Editing an antibody Fv against the sulfur carrier protein ThiS

The surface that this antibody Fv covers on ThiS, a sulfur carrier protein from Robiginitomaculaceae, consists mostly of strands and neighbouring loops, with hydrophobic side chains set among charged ones. All structures and changes in binding described here are computed, and none has been confirmed by measurement.

Target sequence: MYLIVNGHRYDNLEDDMTMSELLDYLKLPAKKIAIERNREIISKSTYNTVRLNDGDIMEIIHFIGGG

Starting design: VH: QVQLPESGPRLVKPSETLSLTCSVSGESIDNDDVAWTWIRQHPGKGLEWIGNIPDPDGTNYSPSLKTRLTISIDTSKNQFYLRLNSATAADTAVYYCARIKIMVNKRGRASLGIDVWGQGTTVTVSS VL: DIVMTQSPLSLPVTPGEPASISCRSSQSLENHQGSNYLDWYLQKPGQSPQLLIYLASTRFSGVPDRFSGSGSGTYFTLKISRVEAEDVGVYYCMQNTQGLITFGQGTKVEIK

Computed backbone of the complex, before any changes:
Amino acid sequence: MYLIVNGHRYDNLEDDMTMSELLDYLKLPAKKIAIERNREIISKSTYNTVRLNDGDIMEIIHFIGGG
Amino acid sequence: QVQLPESGPRLVKPSETLSLTCSVSGESIDNDDVAWTWIRQHPGKGLEWIGNIPDPDGTNYSPSLKTRLTISIDTSKNQFYLRLNSATAADTAVYYCARIKIMVNKRGRASLGIDVWGQGTTVTVSS
Amino acid sequence: DIVMTQSPLSLPVTPGEPASISCRSSQSLENHQGSNYLDWYLQKPGQSPQLLIYLASTRFSGVPDRFSGSGSGTYFTLKISRVEAEDVGVYYCMQNTQGLITFGQGTKVEIK
Repeated sequence: MYLIVNGHRYDNLEDDMTMSELLDYLKLPAKKIAIERNREIISKSTYNTVRLNDGDIMEIIHFIGGG
Repeated sequence: QVQLPESGPRLVKPSETLSLTCSVSGESIDNDDVAWTWIRQHPGKGLEWIGNIPDPDGTNYSPSLKTRLTISIDTSKNQFYLRLNSATAADTAVYYCARIKIMVNKRGRASLGIDVWGQGTTVTVSS
Repeated sequence: DIVMTQSPLSLPVTPGEPASISCRSSQSLENHQGSNYLDWYLQKPGQSPQLLIYLASTRFSGVPDRFSGSGSGTYFTLKISRVEAEDVGVYYCMQNTQGLITFGQGTKVEIK
């Protein structure tokens, strides 16, 4: 499947990926962030269980600047 | 109710280090949904952002202060700190510590906002 | 750095009249899905700043609905529909698009 994250397209991702698996793929921490999926915030308590769909659009908001 | 009292010396001599403490009460400083910040205000002037914590790579510091600036945290004391080396008269200001929080509107859109501010402490850098 | 420029810097008002403050940013504050990372803060005389508006147009909890924010991209406006005496102080716009925060210069609102 593909996803859009902060305006960037990521192709050939595993189908049925969780939010936590996406963060691992992107090498991002699960702390000190907020994630919108399709213009709506996702609860951190669900990152391990929510499954992403093909074409989902993510906006990841960081407290921590990444260099 | 969250409160953020600032403390530290009110008078600092030029070339010395300006050091302040923010004591967080009413919540744990180790909160996944917040960050902590220092902001200052020169006499008769506007707000100037200093920097945030956490900042593991040194990228959340004001570029104009970055070379002199250290912001640190002690989770066991529920405090975070400001150190500004080589102080000059230009560092005379009211210093605020504050909380940056994930803000969510009723449509589920999110941003970062500064929702809790300390009362401010005046630091004068003078001979 | 993103430079934030407010206008006017001084705004004398008559109680009961509307007031309007503008804020321009040197770069777009809009994310890829249309959210604008623009806040408004008020610092009343002798007090710490307080959050009024976030996401350009969303009132913070407890803020009266006479305050409204609008705008997108690089131009934003804060409006007070009917100024009250308790509204005096200095208003700041602020951006926090990622990691670096900048404030406008401030707009001092005072009663004529």

Residues are numbered sequentially along each chain. At the outset, heavy-chain CDR-H1 meets the target's Lys31, Lys32 and Lys44, CDR-H2 reaches Phe63 and Ile64, and CDR-H3 spans Ala34, Glu36, Arg39, Ile41, Ile61 and Phe63. Light-chain CDR-L1 lies near the target's Asn6 and Glu59. Each step is made on, and compared with, the best design so far, called the current lead.

The first step combines heavy-chain Asp33 to Gly, Pro56 to Ser and Lys101 to Glu. Predicted binding is much weaker, and the complex cannot be modelled with confidence. Heavy-chain Asp33 forms a salt bridge with the target's Lys44 that glycine cannot make, while the other two positions have little target contact. Losing that charge pair may matter, but the edits are not tested separately.

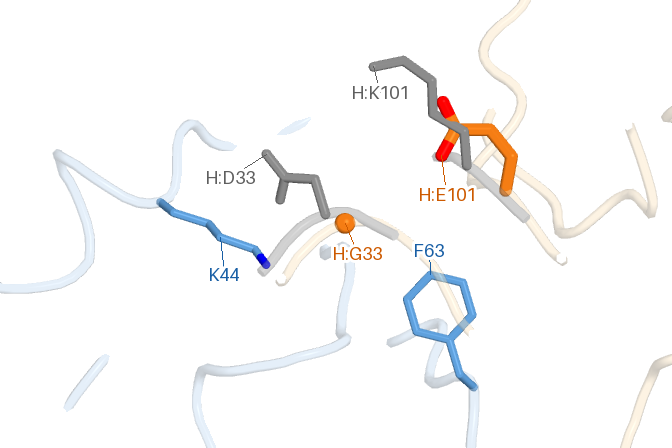
Heavy-chain Asp33 to Gly and Lys101 to Glu are shown with target Lys44 and Phe63, with old side chains in gray, new ones in orange and target residues in blue. Only one of the repeated predictions is pictured each time, with dashes for its possible hydrogen bonds; the text follows the consensus of the predictions, so the two can differ.

Heavy-chain Ala35 to Phe, in CDR-H1, is predicted to impair binding. Alanine rests against the target's Phe63, and the new ring touches both Phe63 and Lys32. Some contacts appear elsewhere, but heavy-chain Ile102 loses target Phe63 and heavy-chain Pro54 loses target Ile64. The added bulk seems to disturb the neighbouring packing.

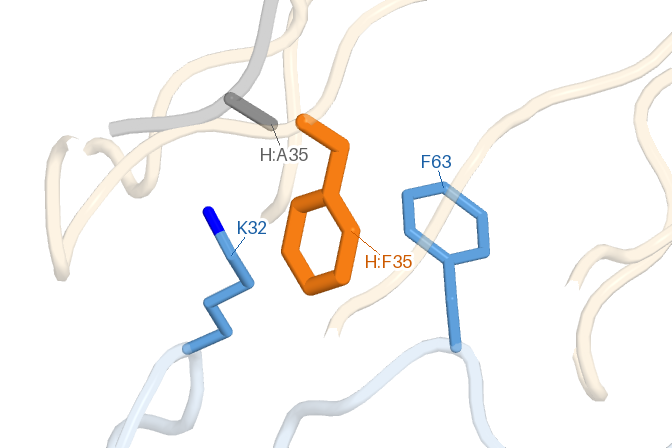
Heavy-chain Ala35 to Phe is shown with target Lys32 and Phe63.

With heavy-chain Ala35 to Asp, the modelled interface deteriorates. Aspartate keeps the contact with target Phe63 and adds a salt bridge to Lys32. However, the backbones of heavy-chain Asn31 and Val34 lose their hydrogen bonds to that lysine, and heavy-chain Pro54 again leaves target Ile64. Both replacements suggest that this site suits a small side chain.

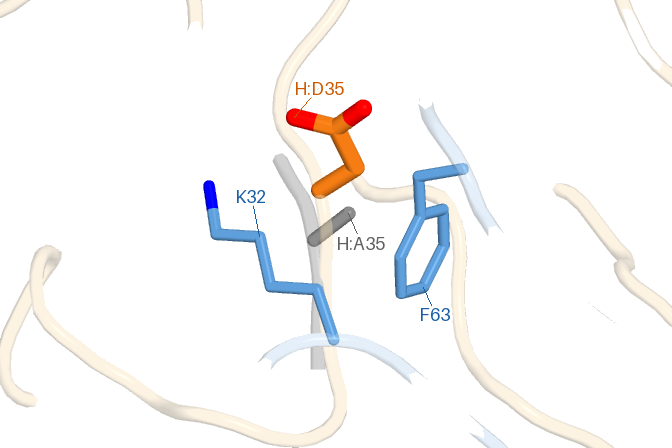
Heavy-chain Ala35 to Asp is shown with target Lys32 and Phe63.

Together, heavy-chain Asn31 to Tyr, Arg109 to Tyr and Leu112 to Trp are predicted to diminish binding sharply. No reliable docking emerges. In the current lead, these positions supply a backbone hydrogen bond to the target's Lys32, a salt bridge to Glu36, and packing against Ile61 and Phe63, respectively. The aromatic replacements remove a charge pair and may crowd the interface, although their individual effects are unresolved.

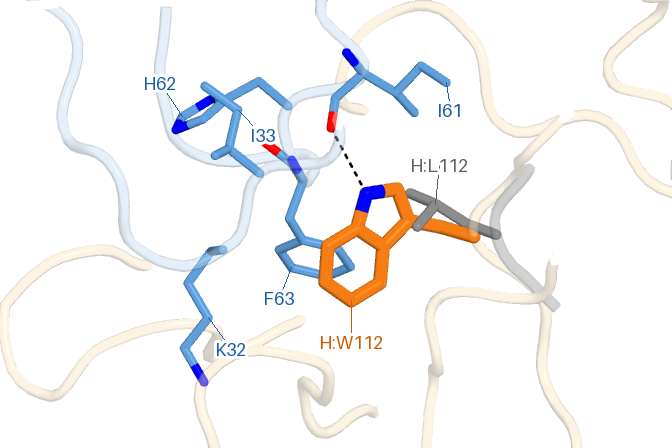
Heavy-chain Leu112 to Trp is shown with target Lys32, Ile61, His62 and Phe63.

The next step makes heavy-chain Asp57 to Asn, Arg109 to Ser and Leu112 to Arg, and the modelled interface deteriorates markedly. Heavy-chain Asn57 gains contact with target Ile64, and heavy-chain Arg112 hydrogen bonds to the backbone of target His62 while still touching Ile61 and Phe63. Heavy-chain Ser109 only grazes target Glu36, so the salt bridge is gone, and packing on target Ala34 and by heavy-chain Pro54 on target Ile64 is also lost. These losses, with a charge placed against hydrophobic residues, may outweigh the gains.

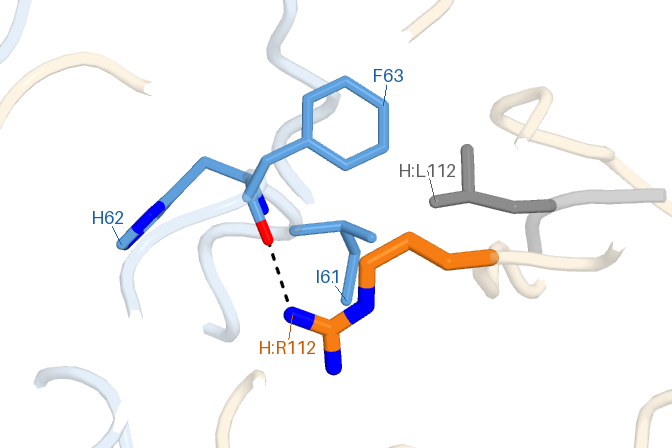
Heavy-chain Leu112 to Arg is shown with target Ile61, His62 and Phe63.

Heavy-chain Val34 to Thr is predicted to be harmless, with binding about unchanged. Both residues hydrogen bond to the target's Lys32 through their backbone, which probably explains why a side chain of similar shape serves equally well. With no gain, valine stays in the current lead.

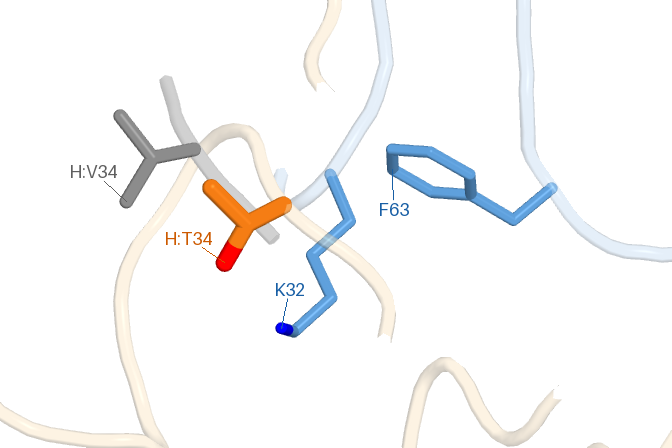
Heavy-chain Val34 to Thr is shown with target Lys32 and Phe63.

Heavy-chain Asp32 to Asn and Gly108 to Pro, with light-chain Asn31 to Leu, are predicted to be very harmful. The binder's placement becomes uncertain. Heavy-chain Asp32 lies among the target's three nearby lysines, heavy-chain Gly108 pairs backbone to backbone with target Ile41, and light-chain Asn31 touches target Glu59. Proline could distort the backbone pairing, and the other edits reduce charge or polarity beside charged partners, but no single cause is established.

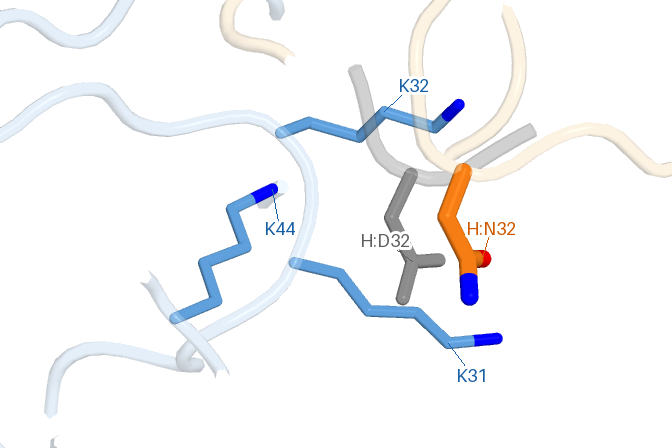
Heavy-chain Asp32 to Asn is shown with target Lys31, Lys32 and Lys44.

After light-chain Tyr37 to Gln, in CDR-L1, predicted binding is weaker. Tyrosine only brushes the target's Glu59 and Ile61, and glutamine makes no consistent contact, while light-chain Gln33 gains a hydrogen bond to the backbone of target Ile57. These small changes do not readily explain the result, though the ring may support the surrounding loops.

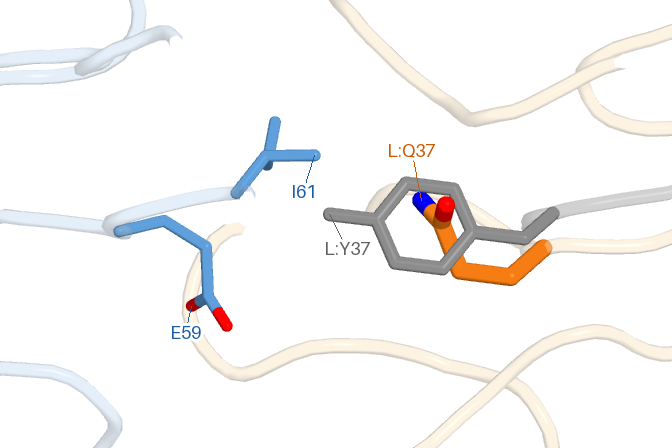
Light-chain Tyr37 to Gln is shown with target Glu59 and Ile61.

Heavy-chain Arg109 to Pro, in CDR-H3, is predicted to impair binding severely. The model finds no dependable arrangement of the complex. Arginine pairs with the target's Glu36 and lies against Arg39, despite their like charges. Proline removes the salt bridge and may also bend a loop whose flanking residues both bond to the target through their backbones.

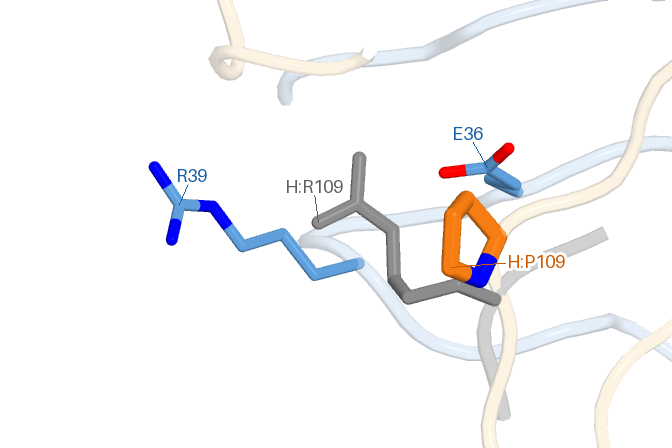
Heavy-chain Arg109 to Pro is shown with target Glu36 and Arg39.

Heavy-chain Arg109 to Asn is predicted to diminish binding, though less than proline does. Asparagine hydrogen bonds to the backbone of target Arg39 and removes the close approach of two positive charges, but gives up the salt bridge to target Glu36. That bridge and the long side chain's packing appear to be worth more than the repulsion costs.

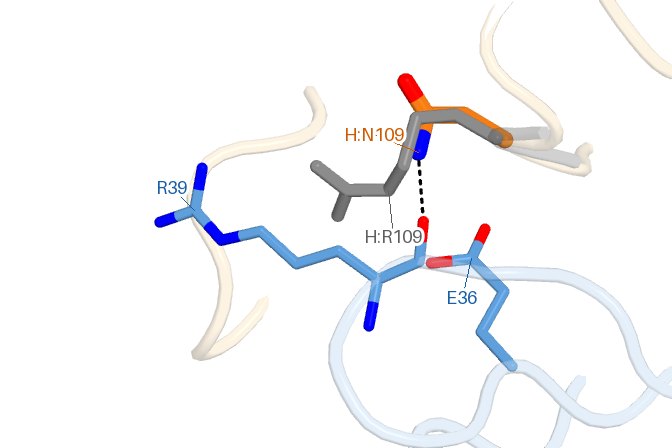
Heavy-chain Arg109 to Asn is shown with target Glu36 and Arg39.

Heavy-chain Leu112 to Trp is next combined with light-chain Asn31 to Trp and Gln33 to Pro. Predicted binding is far weaker, with no trustworthy model of the bound state. The original residues pack, in order, against the target's Ile61 and Phe63, against Glu59, and against Arg39 and Ile57. Two large rings and a constrained CDR-L1 backbone could each spoil that fit.

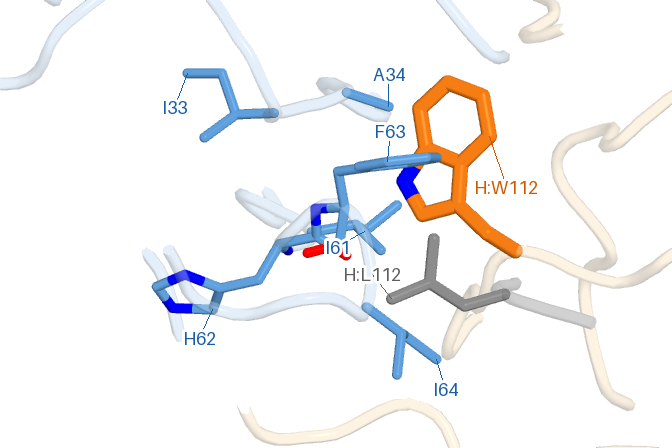
Heavy-chain Leu112 to Trp is shown with target Ala34, Ile61, His62 and Phe63.

On its own, heavy-chain Leu112 to His is predicted to be harmful. Histidine retains the packing on target Ile61 and Phe63 and adds a hydrogen bond to the backbone of His62. Heavy-chain Asp32 gains polar contacts, including a salt bridge to target Lys44, while heavy-chain Pro54 loses target Ile64. The likely lesson is that leucine fits this hydrophobic patch better than a polar ring, even one that finds a bonding partner.

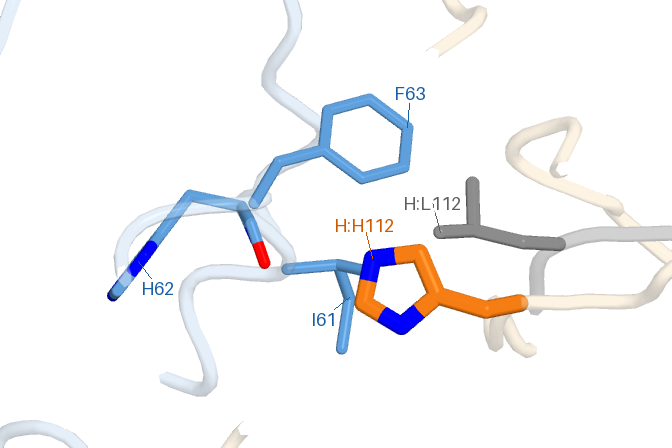
Heavy-chain Leu112 to His is shown with target Ile61, His62 and Phe63.

Heavy-chain Gly108 to Lys, in CDR-H3, is predicted to improve binding. The backbone pairing with target Ile41 persists, and the new side chain packs against target Glu40, although heavy-chain Asn60 loses its hydrogen bond to the backbone of target Phe63. Lysine probably helps by adding contact without the backbone restriction of proline. Its charge may also suit the glutamate, but no salt bridge is modelled. This variant becomes the current lead.

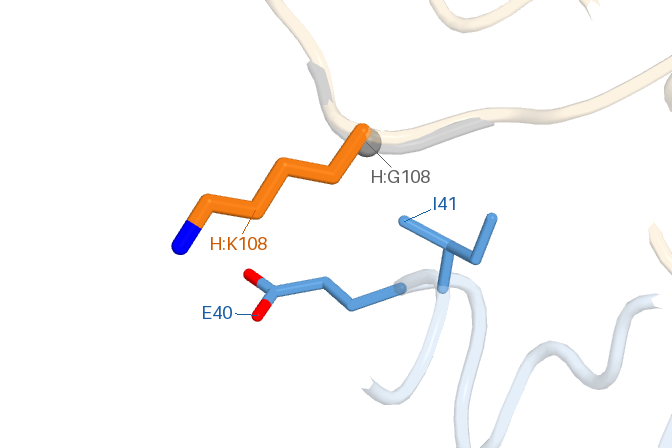
Heavy-chain Gly108 to Lys is shown with target Glu40 and Ile41.

With heavy-chain Thr59 to Ser, light-chain Asn31 to Ser and light-chain Asn96 to Leu, predicted binding is stronger. Heavy-chain Ser59 hydrogen bonds to the backbone of target Gly65, where threonine had no steady contact. Heavy-chain Asn60 also bonds to that glycine, and both it and heavy-chain Pro56 now pack on target Ile64. Light-chain Ser31 keeps the contact with target Glu59, and light-chain position 96 still has no regular partner. Heavy-chain Asp32 and Pro54 give up some contacts. A closer hold on the target's C-terminal tail may explain the gain, though no edit can be credited alone. All three are carried forward.

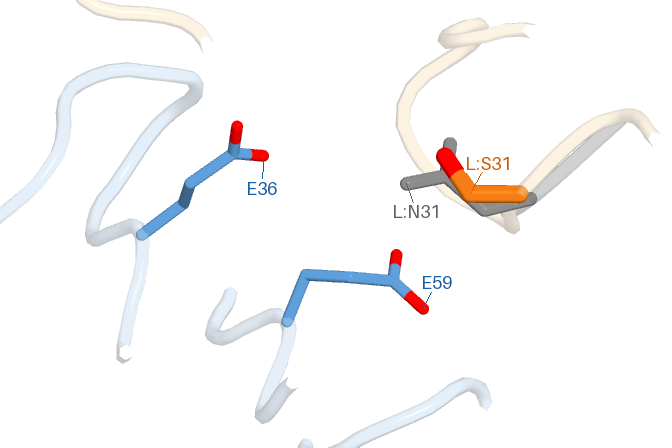
Light-chain Asn31 to Ser is shown with target Glu36 and Glu59.

Heavy-chain Asp57 to Asn, Arg109 to Glu and Ala110 to Lys are predicted to impair binding greatly. The modelled docking is no longer reliable. Heavy-chain Asp57 barely reaches the target's terminal glycines, but the other two positions both bond to target Glu36. Glutamate would face a like charge there, and lysine may be too large where alanine sits against target Ile41.

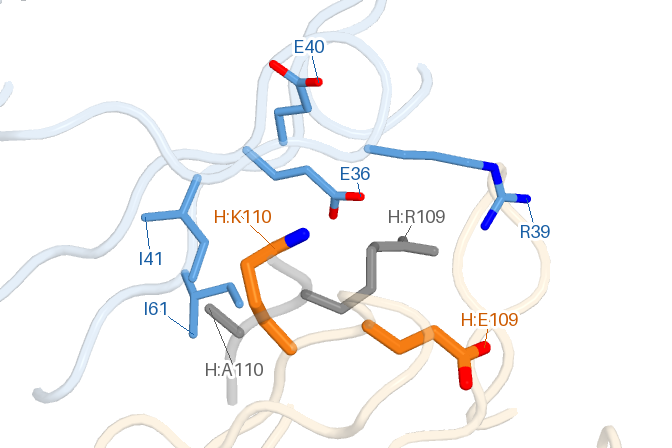
Heavy-chain Ala110 to Lys and Arg109 to Glu are shown with target Glu36, Arg39, Glu40 and Ile41.

When heavy-chain Pro56 to His, Ile102 to Asp and Ala110 to Arg are made together, the modelled interface deteriorates severely. The complex has no well-defined geometry. The original side chains pack on the target's Ile64, on Ala34 and Phe63, and on Ile41, respectively. Putting polar or charged groups at all these nonpolar contacts is a plausible cause.

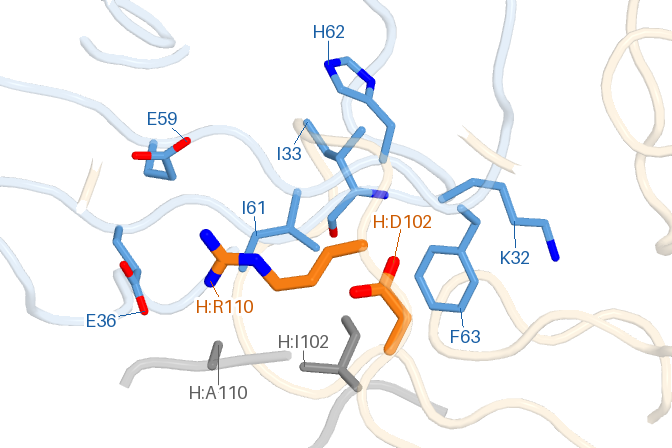
Heavy-chain Ile102 to Asp and Ala110 to Arg, overlaid on the earlier design's pose, are shown with target Lys32, Glu36, Ile61 and Phe63.

Heavy-chain Leu112 to Val, with light-chain Ser31 to Asp and Gly99 to Arg, gives much weaker predicted binding. The binder cannot be positioned with confidence. Valine may fall short of the target's Ile61 and Phe63, and aspartate brings a negative charge beside its Glu59. Arginine adds bulk in CDR-L3, where glycine just skims target Phe63, Ile64 and Gly65. Any of these could contribute.

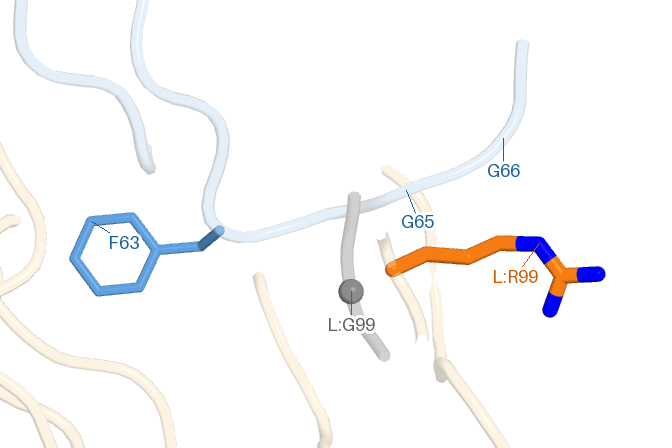
Light-chain Gly99 to Arg, overlaid on the earlier design's pose, is shown with target Phe63, Gly65 and Gly66.

The best design overall carries heavy-chain Thr59 to Ser and Gly108 to Lys, with light-chain Asn31 to Ser and Asn96 to Leu. Its predicted binding is much stronger than that of the starting design, and its interface is modelled confidently.

Final design: VH: QVQLPESGPRLVKPSETLSLTCSVSGESIDNDDVAWTWIRQHPGKGLEWIGNIPDPDGSNYSPSLKTRLTISIDTSKNQFYLRLNSATAADTAVYYCARIKIMVNKRKRASLGIDVWGQGTTVTVSS VL: DIVMTQSPLSLPVTPGEPASISCRSSQSLESHQGSNYLDWYLQKPGQSPQLLIYLASTRFSGVPDRFSGSGSGTYFTLKISRVEAEDVGVYYCMQLTQGLITFGQGTKVEIK

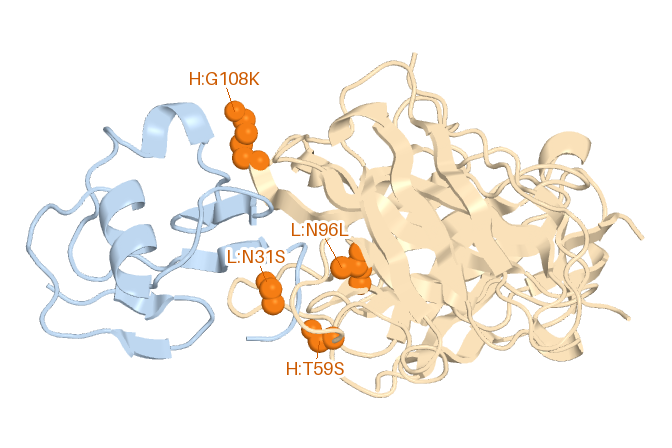
The whole final complex is shown with the target in pale blue, the binder in pale orange and side chains that differ from the start as orange spheres.

On this target, the predictions favor nonpolar side chains of modest size over Ala34, Ile61 and Phe63, supplied by heavy-chain Ala35, Ile102 and Leu112. They favor positive residues near the target's acidic ones, with heavy-chain Arg109 bridging to Glu36 and heavy-chain Lys108 lying against Glu40 while its backbone pairs with Ile41. The best design also retains heavy-chain Asp33 opposite target Lys44 and the CDR-H1 backbone bonds to target Lys32. Small polar residues at heavy-chain 59 and 60, facing target Gly65, and at light-chain 31, beside target Glu59, appear suitable, although the evidence comes from a combined step.

The predictions disfavor a bulky or acidic residue at heavy-chain 35, a polar one at heavy-chain 112, replacement of heavy-chain Arg109, especially by proline, and loss of the light-chain Tyr37 ring. A new hydrogen bond or salt bridge is not predicted to help when it comes at the expense of established packing and bonds nearby.